Scientist: Which surface of uridine phosphorylase does this nanobody cover? Here are the two chains, each numbered sequentially from its first residue.

Target, uridine phosphorylase: MILTAFDSEKRAIINPEDLVDKIEGFPKVVVSCFARETFGRMVADFKGREITRTSIANQEIPIYVAELAGQKIGLFNSVVGAPACVAILEDLVAMGMETLVLFGTCGVLDDDIKETSIIVPTMAIRDEGTSFHYAPVSDEILLNQGTQEHLLAFLEKNQISYATGKVWTTDGIYRETVGKLNRCKELGAICVDMEASAVAAWADFREVSVCHFFYAADHLSEEDWDPRTLSNTADLDEKDKVAAFAMALAVTFAQRG

Starting nanobody: QVQLVETGGGLVQAGGSLRLSCVASGGTFNFIMAGWFRQAPGKERDFVAGILGVVDKAYYQDSVKGRFTISRDNAKNTVYLQMNSLKPEDTAVYYCKALMNDLGEKAELVLVWGRGTLVTVSS

Structure prediction before any mutation:
């Protein structure tokens, strides 16, 4: 199959550095999330200033700089879905990004995980196509190589509760069938997302430092759903606390020790 | 359930000092990041001072640097702002905001604003 015929050649016909200029003084540490409203609030709260932008066919992606504790931290809103997410990350590296702190929600598969828990992924099941362009064929890929110890130390030092485990990364949001969900749970998956395995493969290929984590926003069990929107909407700032956490974590990466 | 309450505001002459306190109630907390913000009448809420507890580092808006000192006492669930050499332009409602880890049964992150305390600096 062509998809599993990995080519380790680093240079393609079109490369990010051919289309995107390096930017002097670009923030080396960048925080990104997928949720548009959370991202907008994060930029406002940390007084981010737009310094440039990049684009994907149907939208422009502004890139901001904020200062926190004397450190410059870049900010941008990631696009949902592995191909688009990784394509934008290639542009960020060409501009000058060295370390990415990436966060988003995931669908929880393990009933023991609390709704607001931090989830530190260890591995991802590669149920998407993008990662196969960046890493040799395998069913699973390790996450956060080079950053996992830092993330865990940060959580432990601050006594923050977290779960660790395998994530199921899929590009088929409407094809999460009961049968497929059960197979992924048997393989040890505790949550599901749409980008993690592709980001990990890309990070390995480009030798980029990525710290990727999740927060639990929902459960994929009907018995756990409460349709009362008033109680759910009363917690409108739940994602903002995770954004502030990500910014604090990013400062620890930006400091020269 | 979790609340931040500011105290220590009031009227002071230019050149004077005040110490603001921000007390977290409703649990046992570890401060990850905390800050003081201020809002003068008709203006947006502006950052004043912050403390990033994870690296034990304080940081300040340029206009207050050297005059204000932020600190924390986790044992008392409290963040402080020591304000020295006060100027009339420091007149504002001062708010605290904190990202905290609630060390209770759920062990969850909380992000909370205080209700504010008025500081008036007379010339």
């Amino acid at each position: 199959m062509i998809l599993t015929a990995f080519d380790s050649e680093k240079r393609a016909i079109i490369n990010p550095e051919d289309l995107v200029d390096k930017i002097e003084g670009f923030p080396k540490v960048v925080v990104s999330c997928f949720a548009r409203e959370t991202f907008g609030r994060m930029v406002a709260d940390f007084k981010g200033r737009e310094i440039t932008r990049t684009s994907i066919a149907n939208q422009e992606i502004p890139i901001y700089v904020a200062e926190l504790a004397g450190q410059k931290i870049g900010l941008f809103n990631s696009v949902v879905g592995a191909p688009a997410c990784v394509a934008i990350l290639e542009d960020l590296v060409a501009m000058g990004m060295e370390t990415l702190v990436l966060f988003g929600t995931c669908g929880v598969l393990d009933d023991d995980i609390k709704e607001t828990s931090i989830i530190v992924p260890t591995m991802a099941i590669r149920d998407e196509g993008t990662s196969f362009h960046y890493a040799p064929v395998s069913d699973e890929i390790l996450l956060n190589q080079g950053t996992q110890e830092h993330l865990l130390a940060f959580l432990e030092k601050n006594q923050i509760s977290y779960a660790t485990g395998k994530v199921w990364t899929t590009d088929g949001i409407y094809r999460e069938t009961v049968g497929k969900l059960n197979r992924c749970k048997e393989l040890g998956a505790i949550c599901v997302d749409m980008e993690a395995s592709a980001v990990a493969a890309w990070a390995d290929f480009r030798e980029v430092s990525v710290c990727h984590f999740f927060y639990a926003a929902d459960h994929l069990s009907e018995e756990d759903w409460d349709p009362r929107t008033l109680s759910n909407t009363a917690d409108l700032d739940e994602k903002d606390k995770v954004a502030a956490f990500a910014m604090a974590l990013a400062v620890t990466f930006a400091q020269r020790g | 359930q979790v609340q931040l309450v500011e105290t220590g505001g009031g009227l002071v002459q230019a050149g004077g000092s005040l110490r603001l306190s921000c007390v977290a109630s409703g649990g046992t907390f570890n401060f990850i990041m905390a800050g003081w913000f201020r809002q003068a009448p008709g203006k947006e809420r502006d950052f004043v001072a912050g403390i990033l507890g994870v690296v034990d580092k304080a940081y300040y808006q340029d206009s207050v640097k050297g005059r204000f000192t932020i600190s924390r006492d986790n044992a008392k669930n409290t963040v402080y702002l020591q304000m020295n050499s006060l100027k009339p332009e420091d007149t504002a409602v001062y708010y605290c905001k904190a990202l905290m880890n609630d060390l209770g049964e759920k062990a969850e992150l909380v992000l909370v604003w205080g209700r504010g305390t008025l500081v008036t600096v007379s010339s």

Colleague: A patch with two characters. One part is greasy: the target's F46, L68, A69, A244, F245, A248 and V251, with charged D45, K47, D240 and K241 around it. The other is the stretch from N158 to Q159 and I160, where exposed backbone offers hydrogen bonds. In the starting model, the binder's M33 (CDR1), L52 (CDR2) and L99 (CDR3) cover the greasy part, while N30 (CDR1) and N101 (CDR3) reach the backbone. Nothing here has been measured: structures and outcomes alike are computed.

Scientist: Start in CDR2. What does G53N do, putting a polar side chain where there is none?

Colleague: The mutation is expected to help, so N53 joins the parent sequence. The contacts don't say why: neither G53 nor N53 holds a steady contact with the target. An indirect effect on the loop is possible, but that is a guess.

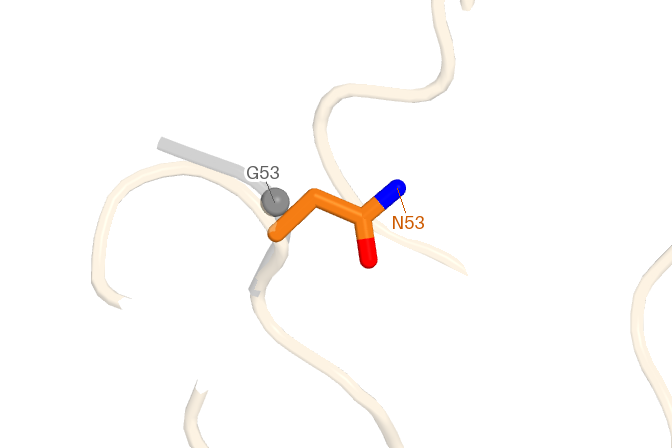
G53N in CDR2, with the old side chain in gray and the new one in orange; no target residue is close enough to be drawn. Throughout, dashed lines are the polar contacts of just the one model drawn; the description keeps to bonds found in a majority of the models.

Scientist: Now CDR3. L99M swaps one greasy side chain for another of similar size. How does that variant do?

Colleague: A large predicted loss, and L99 stays. In the parent sequence, L99 sits against the target's K241, A244 and F245. With M99 the model doesn't settle on a reliable placement, so there are no new contacts to compare. Methionine is more flexible than leucine, which may matter here, but the model can't confirm it.

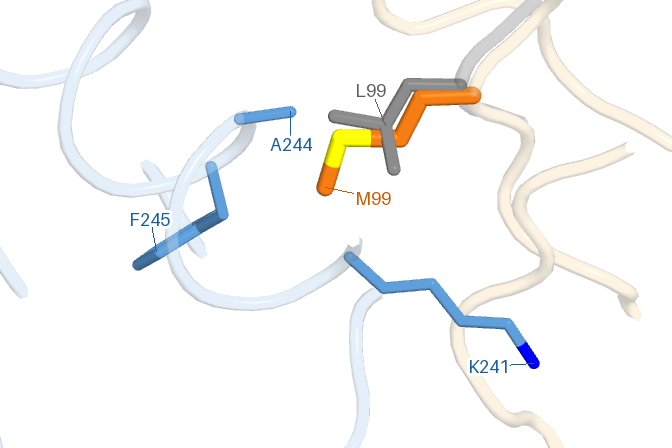
L99M in CDR3, beside the target's K241, A244 and F245.

Scientist: And N101R, also in CDR3? It trades a small polar side chain for a long, positively charged one.

Colleague: That is predicted to be severely damaging, and N101 is kept. The N101 side chain hydrogen-bonds to the target's backbone at N158 and Q159 and rests against I160. The variant again gives no trustworthy placement. Arginine's size and charge probably suit this spot poorly, since a compact group already does the job.

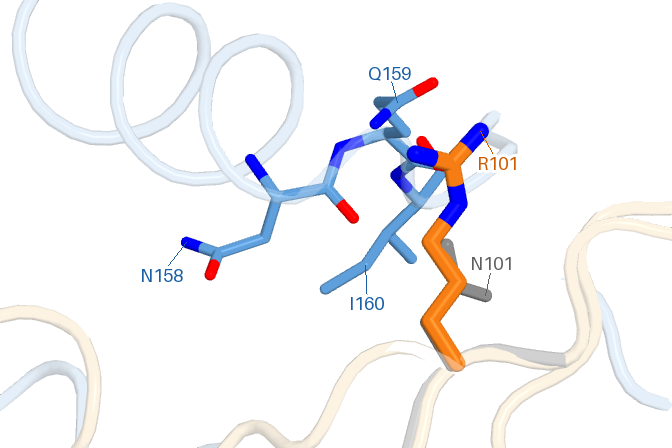
N101R in CDR3, laid onto the earlier design's pose, near the target's N158, Q159 and I160.

Scientist: Back to CDR2. V54I adds a single carbon. Does the extra grease pay?

Colleague: No, the predicted effect is negative, and V54 remains. The contacts even point the other way: V54 touches the target's F154, and I54 touches both F154 and K157. More contact doesn't bring a better prediction here, and the model doesn't show what the extra bulk costs.

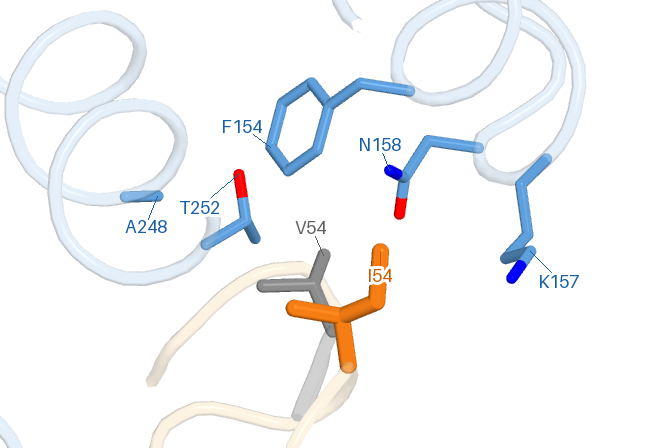
V54I in CDR2, with the target's F154, K157, N158, A248 and T252.

Scientist: What about L103Y in CDR3, from an aliphatic side chain to an aromatic one?

Colleague: It is predicted to be tolerated, with no real change either way, so the parent sequence keeps L103. Leucine and tyrosine both lie against the target's Q159. The binder's V55 also picks up a contact with T252, without visible benefit. Position 103 seems permissive, at least for these two.

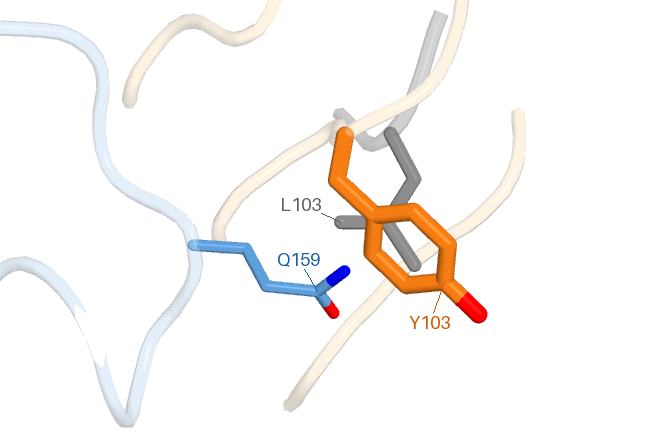
L103Y in CDR3, beside the target's Q159.

Scientist: Next, a double variant: V55I/A107G, one mutation in CDR2 and one in CDR3. What happens?

Colleague: A predicted gain for the pair, and both mutations enter the parent sequence. V55 and I55 touch the same target residue, Q255. A107 makes backbone hydrogen bonds with S161, whereas G107 shows only faint contact with Q159, I160 and S161. On contacts alone that looks like a loss, so they don't explain the gain. Nor can the credit be divided, as neither mutation is tried alone.

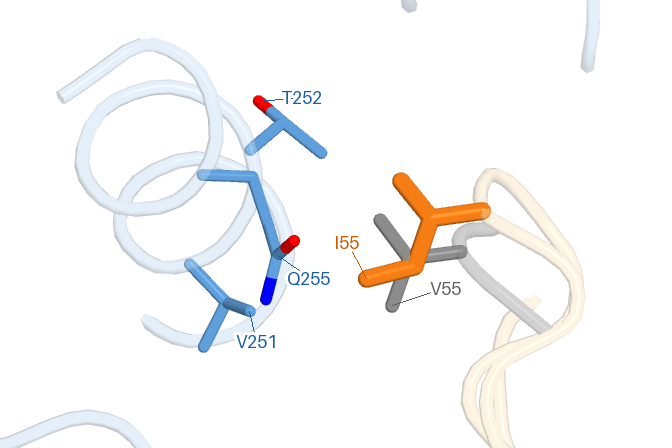
V55I in CDR2, with the target's V251, T252 and Q255.

Scientist: Position 99 again, this time L99V, which shortens the side chain. Any better?

Colleague: It is expected to hurt badly, so L99 stays once more. V99 still reaches the target's K241 and A244 but loses F245. The likely reason is size: valine is too short to fill the space leucine fills. With the methionine result, this makes leucine the only one of three greasy residues that the predictions accept here.

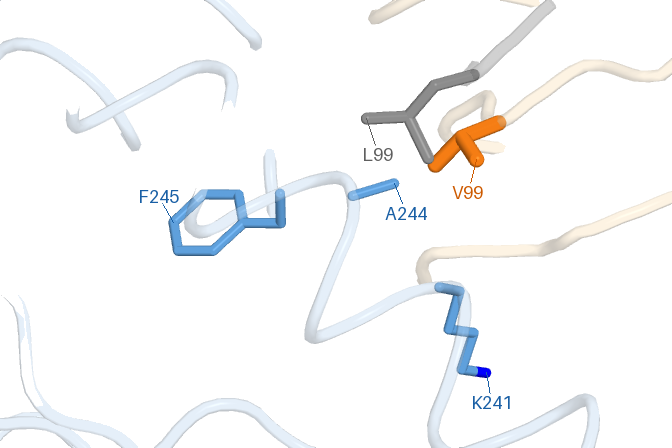
L99V in CDR3, beside the target's K241, A244 and F245.

Scientist: And position 101 again, with N101T? Threonine is small and polar, but it also carries a methyl group.

Colleague: The predicted effect is strongly positive, and T101 is carried forward. Its side chain keeps the hydrogen bond to the backbone of the target's N158 and the contact with I160, though it gives up the bond to Q159. The binder's G107 also regains a backbone hydrogen bond to S161. Threonine's methyl may suit greasy I160 better than asparagine's amide, which would fit a small, partly greasy side chain doing well where arginine fails.

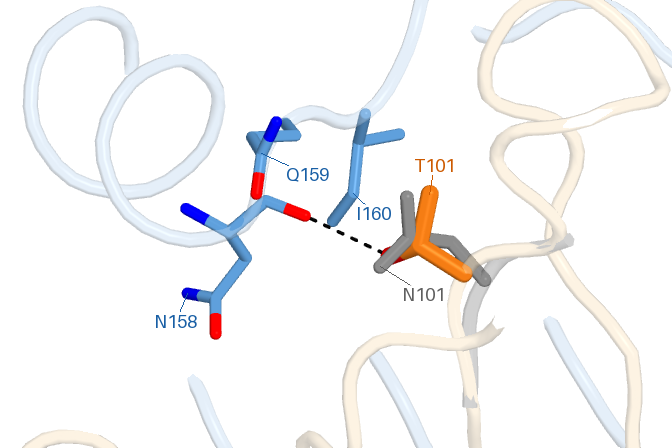
N101T in CDR3, near the target's N158, Q159 and I160.

Scientist: Turn to CDR1. What does M33K do, placing a positive charge there?

Colleague: It is predicted to be very damaging, and M33 stays. M33 nestles among the target's F46, L68 and A244, all greasy. For K33 the model finds no dependable position. The simplest inference is that a charged side chain is poorly matched to such a nonpolar pocket.

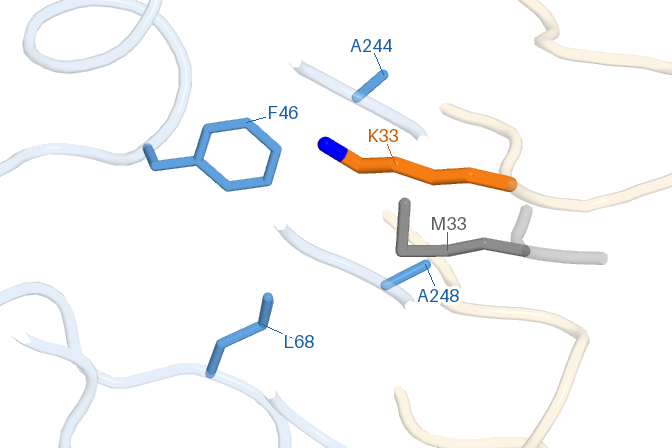
M33K in CDR1, with the target's F46, L68, A244 and A248.

Scientist: Then M33S/L52G, which trims a large side chain in CDR1 and another in CDR2?

Colleague: Another large predicted loss; the parent sequence is unchanged. S33 no longer holds F46, L68 or A244, and G52 no longer holds A69, A248 or V251. New contacts appear, N53 with the target's N158 and V54 with T252, but they don't make up for it. Losing so much greasy contact is the probable cause, though the pair can't show which mutation costs more.

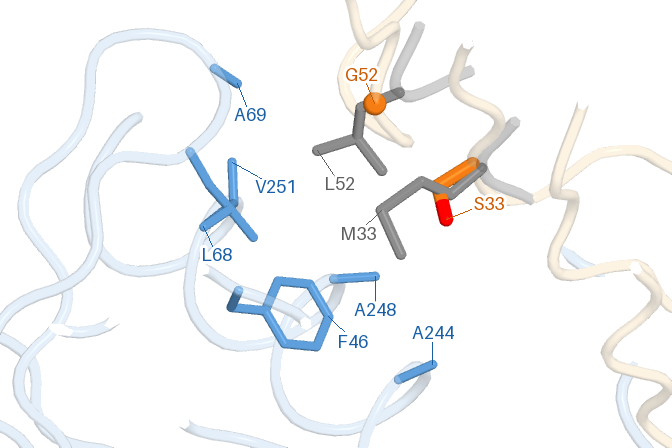
M33S in CDR1 and L52G in CDR2, with the target's F46, L68, A69, A244, A248 and V251.

Scientist: Does G107L in CDR3 change anything, now that 107 is a glycine?

Colleague: Hardly: the variant is predicted to be neutral, so G107 stays. L107 keeps the backbone hydrogen bonds with the target's S161 and adds side-chain contact with it. Meanwhile the salt bridge between the binder's K97 and the target's D45 disappears. Those changes may offset each other, but the model doesn't prove it.

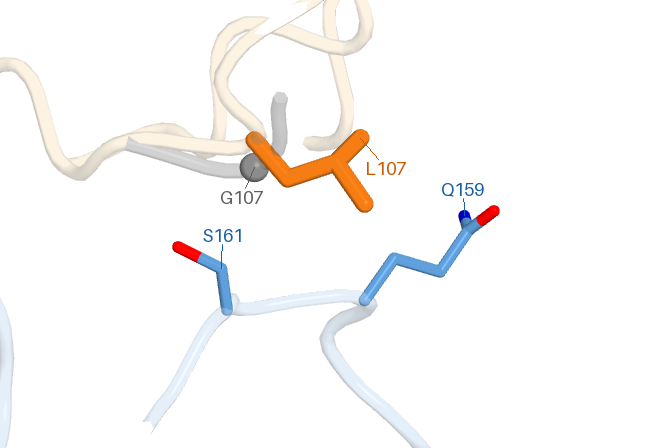
G107L in CDR3, beside the target's Q159 and S161.

Scientist: Its neighbor, then. E108N removes a negative charge. What is the effect?

Colleague: About even with the parent sequence, which keeps E108. The glutamate only grazes the target's S117 and S161, and N108 only grazes S161. Elsewhere, the binder's L52 and K57 lose contact with A69, with no clear predicted penalty. The charge at 108 seems to do little.

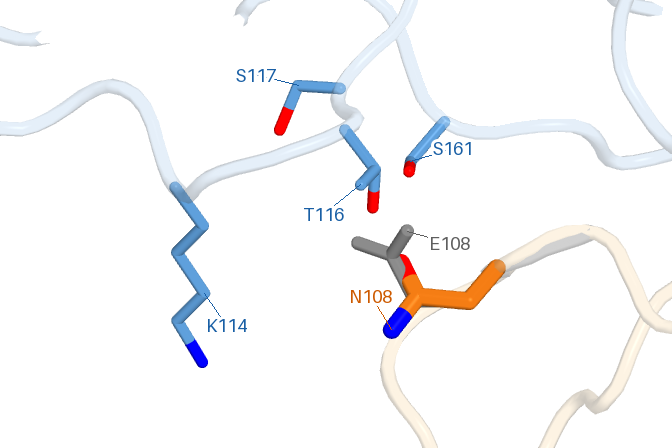
E108N in CDR3, with the target's K114, T116, S117 and S161.

Scientist: Now Y59I/L109F: an aromatic residue removed in CDR2 and one introduced in CDR3. How does the pair fare?

Colleague: It is expected to hurt, so Y59 and L109 both remain. I59 still touches the target's L68 and A69, as Y59 does. F109 keeps L109's contacts with I118, I160, K241 and F245, keeps the backbone hydrogen bond to K241, and adds V242. The losses lie elsewhere: N30's hydrogen bond to the backbone of N158, and L52's contact with A69. Those may contribute, but the blame can't be assigned to either mutation.

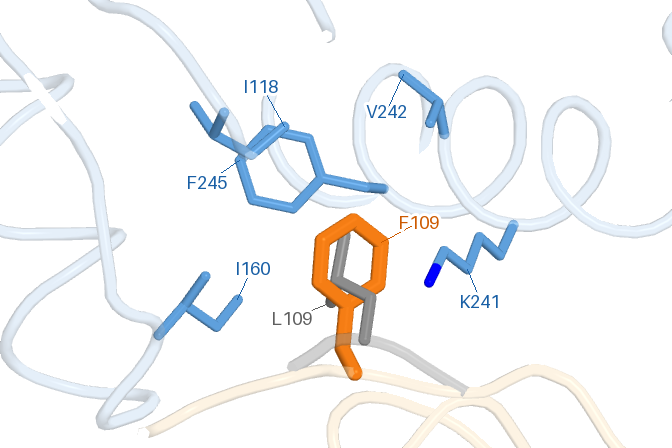
L109F in CDR3, with the target's I118, I160, K241, V242 and F245.

Scientist: Does E108T behave differently from the asparagine version?

Colleague: No, it is also predicted to be tolerated without gain, and E108 stays. T108, like N108, just brushes S161. Three different side chains give much the same prediction, as expected for a position with so little contact.

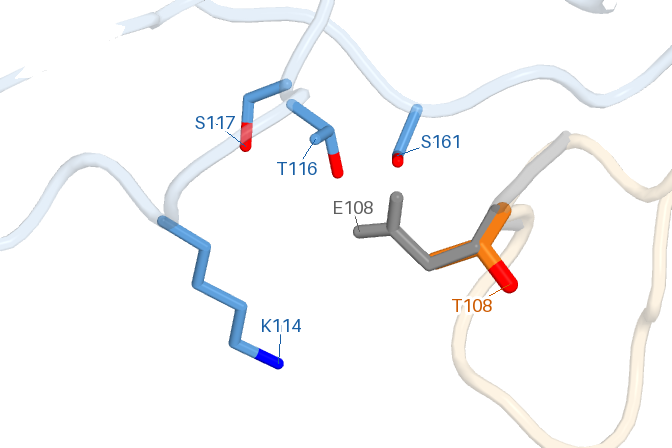
E108T in CDR3, with the target's K114, T116, S117 and S161.

Scientist: And L52P/G107Y, joining a CDR2 mutation to a CDR3 one?

Colleague: A heavy predicted loss, and neither is adopted. P52 keeps A69 but drops A248 and V251. Y107 retains the backbone hydrogen bonds with S161 and adds Q159, while I55 gains A69 and V251 and V54 gains T252. Since leucine at 107 is neutral, suspicion falls on L52P, but tyrosine is not leucine and no variant separates the two.

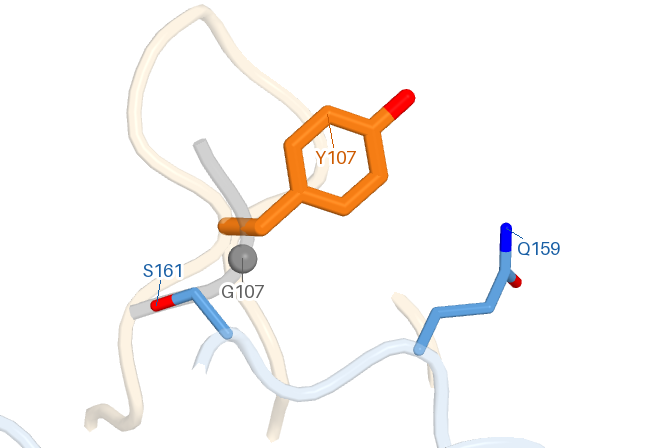
G107Y in CDR3, beside the target's Q159 and S161.

Scientist: So which sequence stands at the end?

Colleague: The parent sequence after N101T, which carries G53N, V55I, A107G and N101T. It is predicted to be far better than the start, with a confidently modelled interface.

Final nanobody: QVQLVETGGGLVQAGGSLRLSCVASGGTFNFIMAGWFRQAPGKERDFVAGILNVIDKAYYQDSVKGRFTISRDNAKNTVYLQMNSLKPEDTAVYYCKALMTDLGEKGELVLVWGRGTLVTVSS

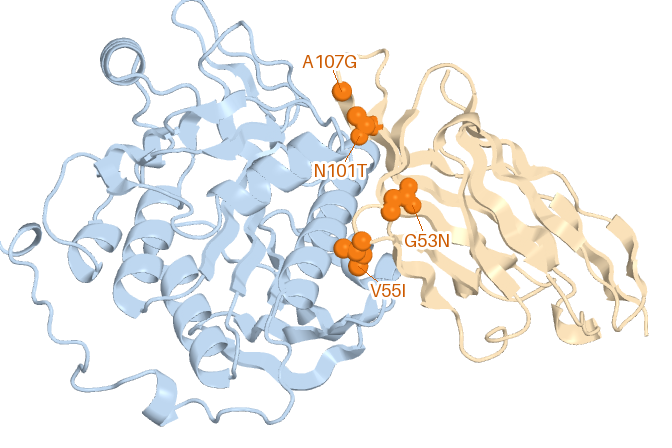
The whole final complex, with the target in pale blue, the binder in pale orange and the side chains that differ from the start as orange spheres.

Scientist: What does this target want from a binder, then?

Colleague: The predictions favor greasy side chains over its greasy patch. At 99 they favor leucine, over both valine and methionine. At 33 they favor methionine and speak against lysine. Leucine at 52 looks valuable too, though glycine and proline there were tried only in pairs, as was serine at 33.

At 101, they favor a small side chain that can hydrogen-bond to the backbone of N158 and still sit against I160: threonine first, then asparagine, with arginine to be avoided. At 54, valine is preferred to isoleucine.

Positions 103 and 108 look permissive for the residues tried, and 107 accepts glycine or leucine. N53 is favored without a visible contact to explain it, and I55 with G107 only as a pair. Keeping Y59 and L109 together is the safer choice, because their joint replacement is predicted to hurt. Above all, a longer contact list doesn't guarantee a better prediction, as V54I shows.